Nanobody design against a Telluribacter response regulator

The starting design is a nanobody modelled against a response regulator transcription factor from Telluribacter, possibly one domain of it.

Target: MSVILVYEDDLHLQELLIQVVRKEFTVCIGKNPQQMQEEVNEVGPALILLDNMMEADVAREVLADYRAETPSPIPVVLFTAHANGASIAEYIGADDYIAKPFQLLELRRKLRELAKKGQ

Starting nanobody: EVQLQESGGGLVQAGGSLRLSCAASGRSISDLVMGWFRQAPGKEREFVAEITAEIDFTYYADSVKGRFTISRDNAKNTVYLQMNSLKPEDTAVYYCAAKELFGAPYDYWGQGTQVTVSS

Here is the predicted structure of the unmutated complex.
């Protein structure tokens, strides 16, 4: 089963994500997004879901470093409640974004779509 | 637009059980996220339990985990909170609430039902 690596501090949302995709994906909760390359190498995910846990400038640097160190980078998707989610995703170099709040079936469909692109 | 009416509150001895009901009208709860909150005198309203549409994901506050169970009956348009092993700390007005999207604020609220747990 393909793995989604998730950087999210909210335990409620972590449990939801695990359950929403359990039939198709294993969710692995990432420990430190600033060590993304190491965690990606260990986990082998099809998709990285990054909550807005870091300042945008820090996230931009982390993603740039990740891509420089990874020959075939996994899609990184920003998971955000920010009104300017698309602009923030572009600034940090994320491949796409998912807005909060959301409908559960729409979230499942989007995650499946994005994870397919990473394979 | 949905209207919510709680029932089933009352006085119960510590260690006892009580089942709260939340009858909804105006629209089906089958595609809503439903929740229970409580407010003790002089305290802020706090989250108790949540059940989502479609996949029946449930989530509980740590203080009630293992003792309370949220459930729904879409045919009766009703949500329940089964409360077991009640403690005096559970004394509060209990509110049913609803929202359309996961991650959004709850928009619809009932009037509340009093639960009093005597030692």
């Amino acid at each position: 089963m393909s793995v989604i690596l998730v950087y999210e501090d909210d335990l409620h949302l972590q449990e939801l994500l695990i359950q929403v995709v359990r039939k198709e994906f294993t969710v692995c909760i990432g420990k430190n997004p600033q060590q993304m390359q190491e965690e990606v190498n260990e986990v082998g995910p099809a998709l990285i879901l990054l909550d807005n846990m870091m300042e945008a400038d820090v996230a931009r640097e982390v993603l740039a470093d990740y891509r420089a160190e990874t020959p075939s980078p996994i899609p990184v998707v920003l998971f955000t409640a920010h009104a300017n989610g698309a602009s923030i995703a572009e600034y940090i170099g994320a491949d796409d974004y998912i807005a909060k709040p959301f409908q559960l079936l729409e979230l499942r469909r989007k995650l499946r779509e994005l994870a397919k692109k990473g394979q | 637009e949905v209207q919510l009416q709680e029932s089933g509150g009352g006085l119960v001895q510590a260690g006892g059980s009580l089942r709260l009901s939340c009858a909804a009208s105006g629209r089906s709860i089958s595609d809503l996220v439903m929740g229970w909150f409580r407010q003790a005198p002089g305290k802020e309203r706090e989250f108790v339990a949540e059940i989502t549409a479609e996949i029946d994901f449930t989530y509980y506050a740590d203080s009630v985990k293992g003792r309370f169970t949220i459930s729904r009956d879409n045919a009766k348009n009703t949500v329940y909170l089964q409360m077991n092993s009640l403690k005096p700390e559970d004394t509060a007005v209990y509110y049913c609430a609803a929202k359309e999207l996961f991650g959004a604020p709850y928009d619809y609220w009932g009037q509340g039902t009093q639960v009093t747990v005597s030692s």

Numbering is sequential along each chain, without an antibody scheme. The binder's CDR2 lies across a helical surface: Glu50 hydrogen-bonds to target His12, Phe57 and Tyr59 cover target His12 and Glu15, and Thr52, Glu54 and Ile55 reach target Leu104, Leu105 and Val20. In CDR3, Leu101, Phe102 and Ala104 meet the target loop from Pro101 to Gln103. Both chains have a Phe102, and the two share a backbone hydrogen bond.

All structures and outcomes here are computed, with no affinity measurements behind them. Each trial mutates the template, the best design so far.

Trial 1. The V33I variant is predicted to engage the target more strongly than the starting design. Neither valine nor isoleucine at this CDR1 position touches the target steadily, so the contacts do not explain the gain. V33I enters the template.

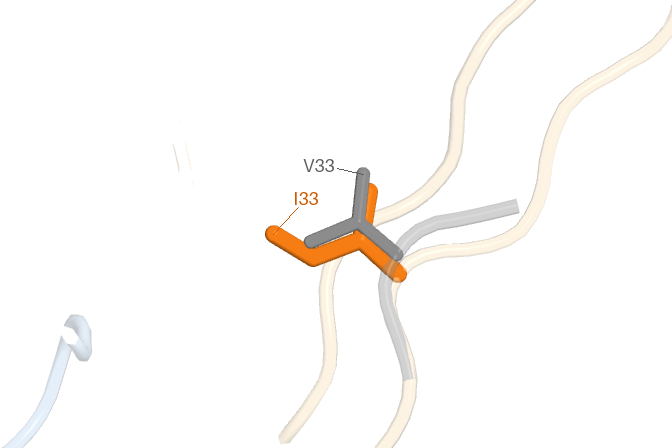
V33I, with no target residue near enough to draw; close-ups show old side chains in gray, new ones in orange and target residues in blue. The close-ups each come from a single predicted structure, whose polar contacts are dashed; a bond that most other predictions lack is treated as absent in the text.

Trial 2. The F102P variant is expected to bind far less strongly, and has no reliable placement on the target. The binder's Phe102 contacts target His12, Leu13, Leu16 and Phe102. Proline cannot span that largely hydrophobic patch, and this template may depend on covering it. The mutation is set aside.

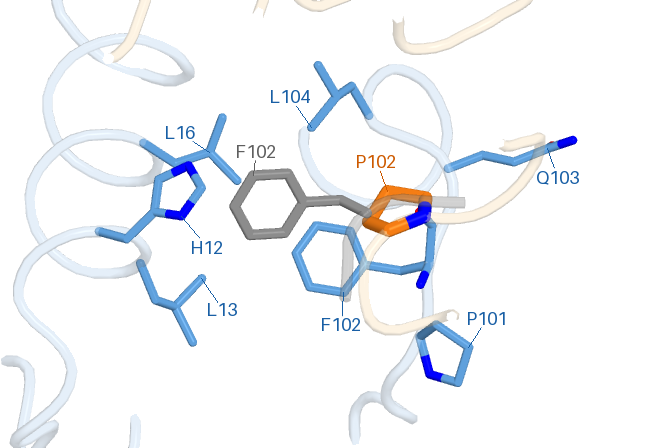
F102P, laid onto the template's pose, with target His12, Leu13, Leu16 and Phe102.

Trial 3. With T52F/E100K, predicted binding rises sharply. In CDR2, Thr52 reaches target Leu104, whereas Phe52 covers both Leu104 and Leu105, a natural match for an aromatic ring. In CDR3, Glu100 has no steady contact and Lys100 only grazes target Gln103. Binder Ile33 now meets target Leu104 and the Thr58 backbone bonds to target Gln19, while binder Phe57 leaves His12 and Glu15. Phe52 is the more plausible contributor, but is not isolated. Both mutations carry forward.

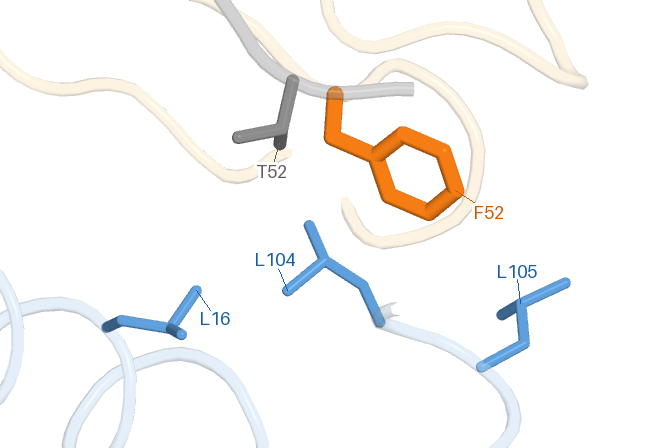
T52F with target Leu16, Leu104 and Leu105.

Trial 4. After F52W/I55W, the binder is predicted to hold the target far more loosely than the template does. Its placement becomes uncertain. Phe52 and Ile55 both lean on target Leu104, with Ile55 also reaching Val20 and Arg108, so two tryptophans may crowd this shared surface. Neither is kept.

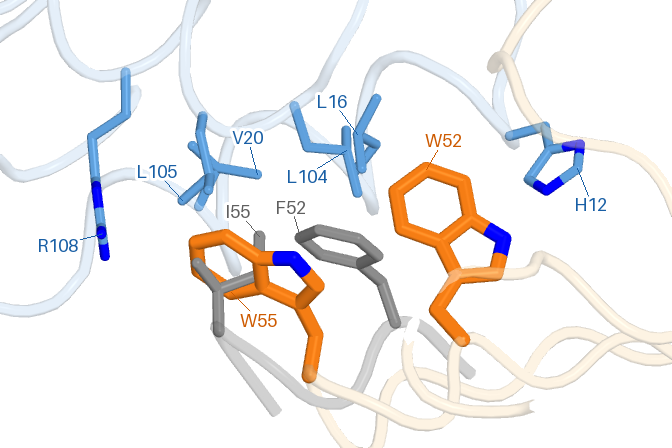
F52W/I55W with target Leu16, Val20, Leu104, Leu105 and Arg108.

Trial 5. The binder with T58D/L101R should, by prediction, bind far less avidly. Asp58 lacks the backbone bond that Thr58 makes to target Gln19. Arg101 keeps leucine's contacts with target Pro101, Phe102 and Gln103 and adds a hydrogen bond to the Pro101 backbone, but binder Ile33, Phe52 and Ile55 lose contact with target Leu104, Leu105 and Arg108, respectively. A charge against the mostly nonpolar loop may be costly, though either mutation could be responsible. The template stands.

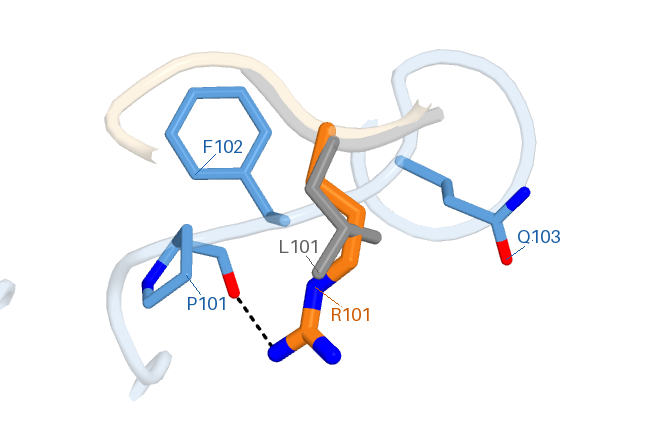
L101R with target Pro101, Phe102 and Gln103.

Trial 6. The I55V/F102V variant is modelled as engaging the target far less strongly than the template. Val55 retains target Leu104 but no longer reaches Val20 or Arg108. Val102 keeps the backbone bond and contact with target Leu16 and Phe102, giving up His12, Leu13 and Leu104. Shrinking both side chains plausibly leaves too much surface uncovered. Both are dropped.

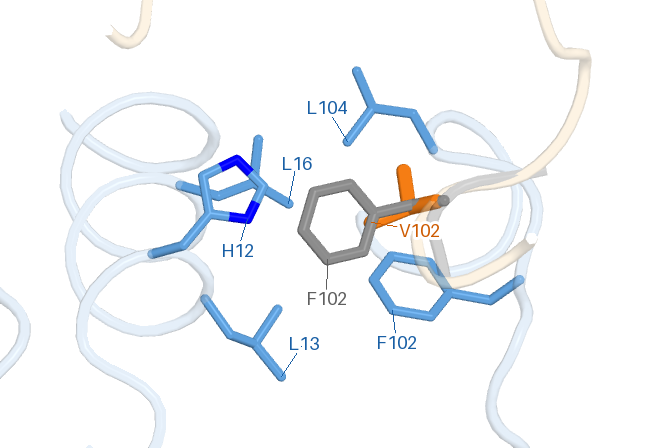
F102V with target His12, Leu13, Leu16, Phe102 and Leu104.

Trial 7. The I55S/Y59V variant is expected to bind much less strongly. No dependable complex emerges. Serine offers little to the hydrophobic surface at target Val20 and Leu104, and valine lacks the reach of the Tyr59 ring over target His12 and Glu15. Either loss could explain the result, and the template is unchanged.

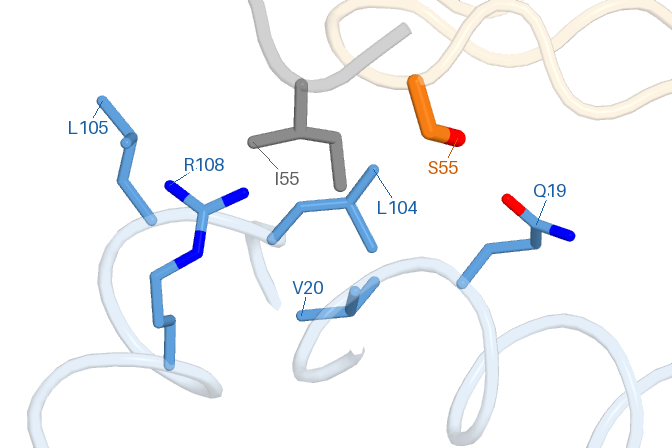
I55S with target Gln19, Val20, Leu104, Leu105 and Arg108.

Trial 8. Given F102I/A104G, predicted binding drops steeply. Ile102 preserves the backbone bond and touches target Leu16, Phe102 and Leu104, but misses His12 and Leu13. Gly104, lacking alanine's methyl group, only brushes target Pro101 and may loosen CDR3. Binder Phe57 regains target His12 and Glu15, while Phe52 and Glu54 lose target Leu105. The pair is discarded.

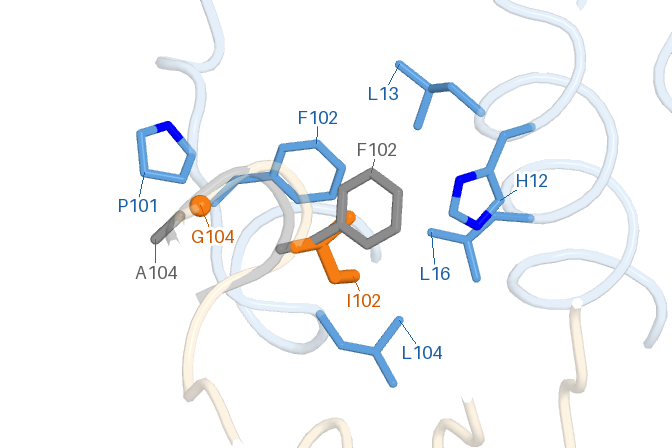
F102I/A104G with target His12, Leu13, Leu16, Pro101, Phe102 and Leu104.

Trial 9. After F52L/L101V, the binder's predicted hold is much looser than the template's, and its position is unresolved. Both replacements are hydrophobic but smaller. Leu52 may cover target Leu104 and Leu105 less well, and Val101 may fall short of the target loop, suggesting that hydrophobicity alone is insufficient. Neither carries forward.

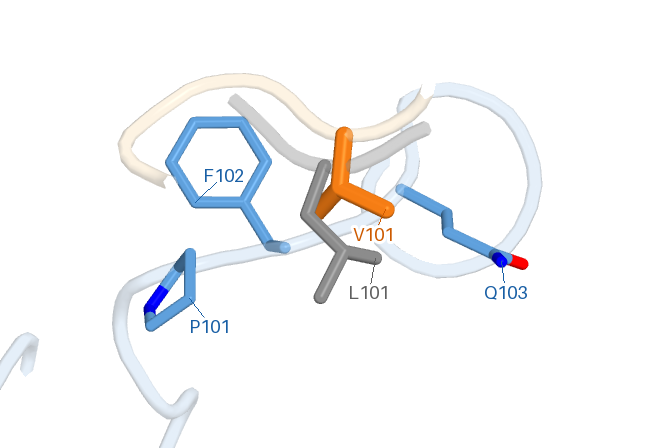
L101V with target Pro101, Phe102 and Gln103.

Trial 10. The binder with D56R is expected to bind about as avidly as the template. Asp56 in CDR2 only skims target Gln19 and Arg22, while Arg56 makes a backbone hydrogen bond to Arg22. That a charge reversal changes so little suggests a peripheral side chain. Asp56 stays.

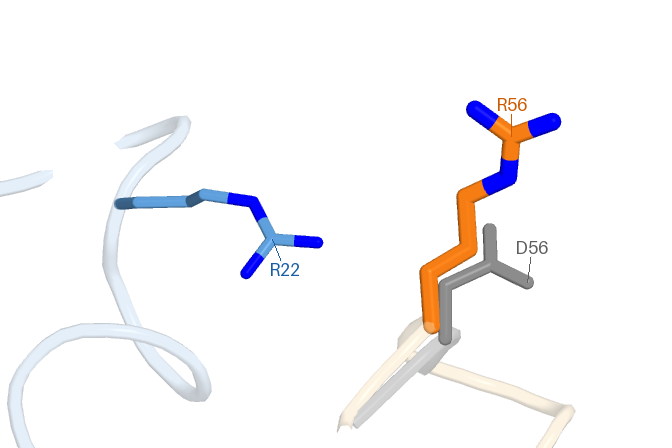
D56R with target Arg22.

Trial 11. The T58V/Y59E variant is predicted to engage the target far more weakly, without a convincing bound arrangement. Thr58 bonds to target Gln19 through its backbone, which valine could in principle also do. Glu59 replaces the ring over target His12 and Glu15 with a negative charge that Glu15 may repel, making it the likelier, though unproven, cause. The template is retained.

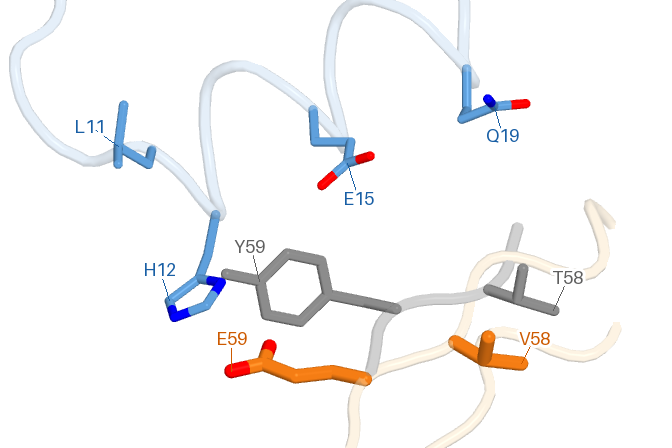
T58V/Y59E with target Leu11, His12, Glu15 and Gln19.

Trial 12. The F52W/K100S variant is computed to bind far less strongly. It finds no trustworthy placement. Lys100 has only marginal contact with target Gln103, and both variants carrying Trp52 fare badly, so excess bulk beside target Leu104 and Leu105 is a reasonable inference. Trp52 is not tested alone, however. Both mutations are left behind.

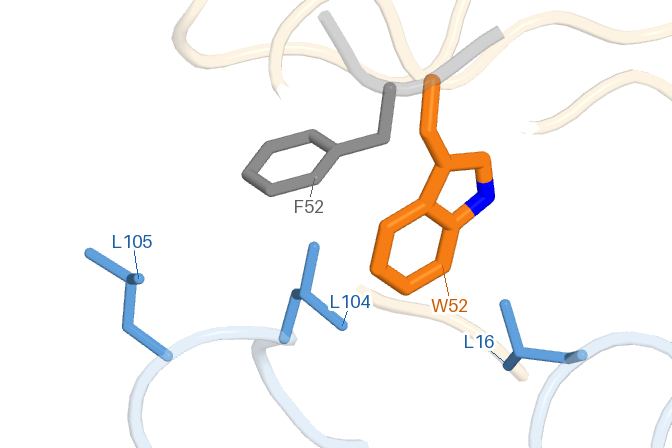
F52W with target Leu16, Leu104 and Leu105.

Trial 13. With T58Y/F102P, predicted binding rises. Tyr58 has no steady target contact and loses the bond to Gln19. Pro102 keeps the backbone bond and contact with target Phe102, but relinquishes His12, Leu13, Leu16 and Leu104. Other binder residues take up part of that surface: framework Phe47 and CDR2 Glu50 rest against target His12, and Phe52 trades target Leu105 for Leu16. Binder Ile33 also leaves Leu104, and Glu54 leaves Leu105. Unlike in trial 2, proline is accompanied by Phe52, Lys100 and Tyr58, which may permit this repacking. Neither new mutation can take sole credit, and both join the template.

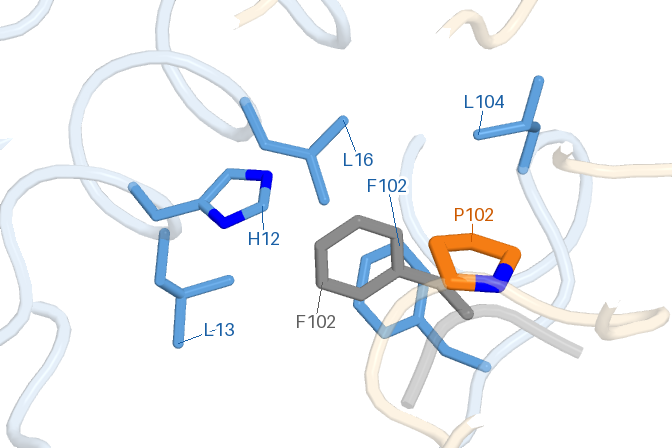
F102P with target His12, Leu13, Leu16, Phe102 and Leu104.

Trial 14. After E50L, the binder is predicted to hold on far more loosely than the new template. Leu50 still touches target His12 but cannot hydrogen-bond to it as Glu50 does. Binder Ile55 also shifts from target Gln19 and Val20 to Leu104. This single mutation suggests that His12 needs a polar partner here. Glu50 stays.

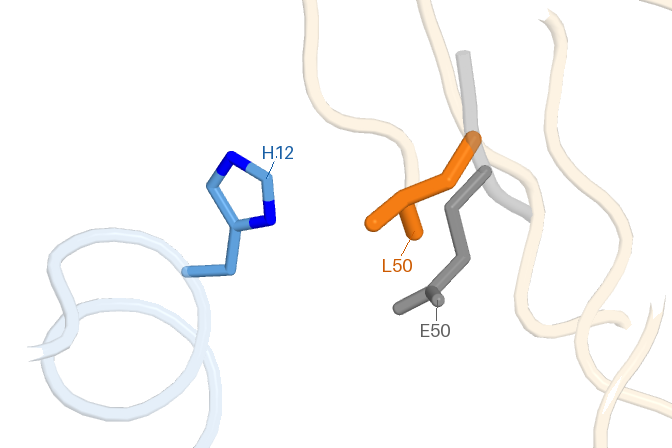
E50L with target His12.

Trial 15. The binder with L101I is expected to bind less avidly. Leu101 contacts target Pro101 and Gln103, whereas Ile101 contacts Pro101 and Phe102, and binder Tyr59 picks up target Leu11. The two isomers are similar in size and hydrophobicity, so branching near the backbone may fit this loop less well. Leu101 stays.

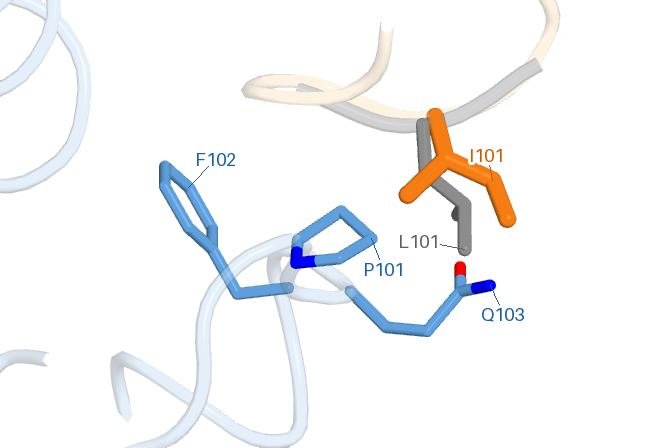
L101I with target Pro101, Phe102 and Gln103.

Trial 16. The Y59R/L101N variant is predicted to engage the target much less strongly than the template, and its binding mode is unclear. Arg59 could in principle pair with target Glu15 but gives up the ring against His12, while Asn101 offers a polar amide to the nonpolar target Pro101. Their effects cannot be separated, and neither is adopted.

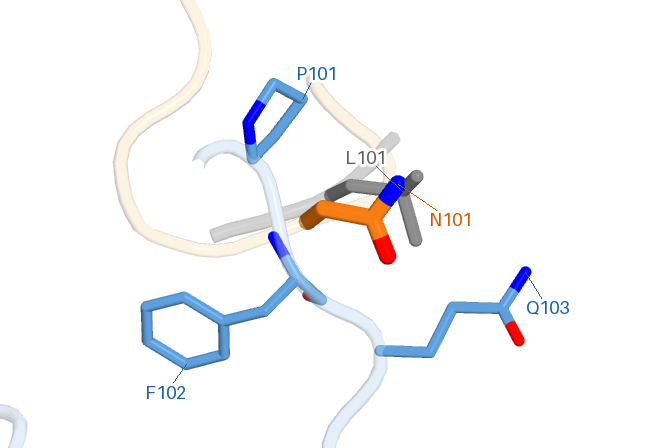
L101N with target Pro101, Phe102 and Gln103.

The best design comes from trial 13 and carries V33I/T52F/T58Y/E100K/F102P. It is predicted to bind far more strongly than the start, with a confidently modelled interface.

Final nanobody: EVQLQESGGGLVQAGGSLRLSCAASGRSISDLIMGWFRQAPGKEREFVAEIFAEIDFYYYADSVKGRFTISRDNAKNTVYLQMNSLKPEDTAVYYCAAKKLPGAPYDYWGQGTQVTVSS

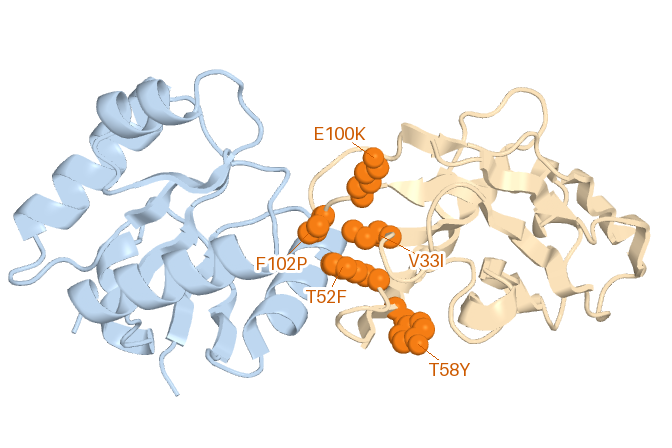
The final complex, with the target pale blue, the binder pale orange and side chains that differ from the start as orange spheres.

The predictions favor a binder that surrounds target His12 with a hydrogen-bonding Glu50 and the rings of Phe47, Phe57 and Tyr59. They favor hydrophobic side chains of matched size next to these: Phe52 against target Leu16 and Leu104, and Ile55 against target Val20, with the backbone at binder positions 55 and 56 bonding to target Gln19. At the target loop, they favor binder Leu101 and Ala104 against Pro101, and a backbone bond from binder position 102 to target Phe102. Proline suits that position in the final context, but not in the earlier one.

The clearest mutations to avoid are E50L and, less severely, L101I. Tryptophan or leucine at binder position 52, resizing Ile55, removing the Tyr59 ring and polar residues at 101 are also disfavored, though only on evidence from paired mutations. Binder position 56 appears tolerant of either charge.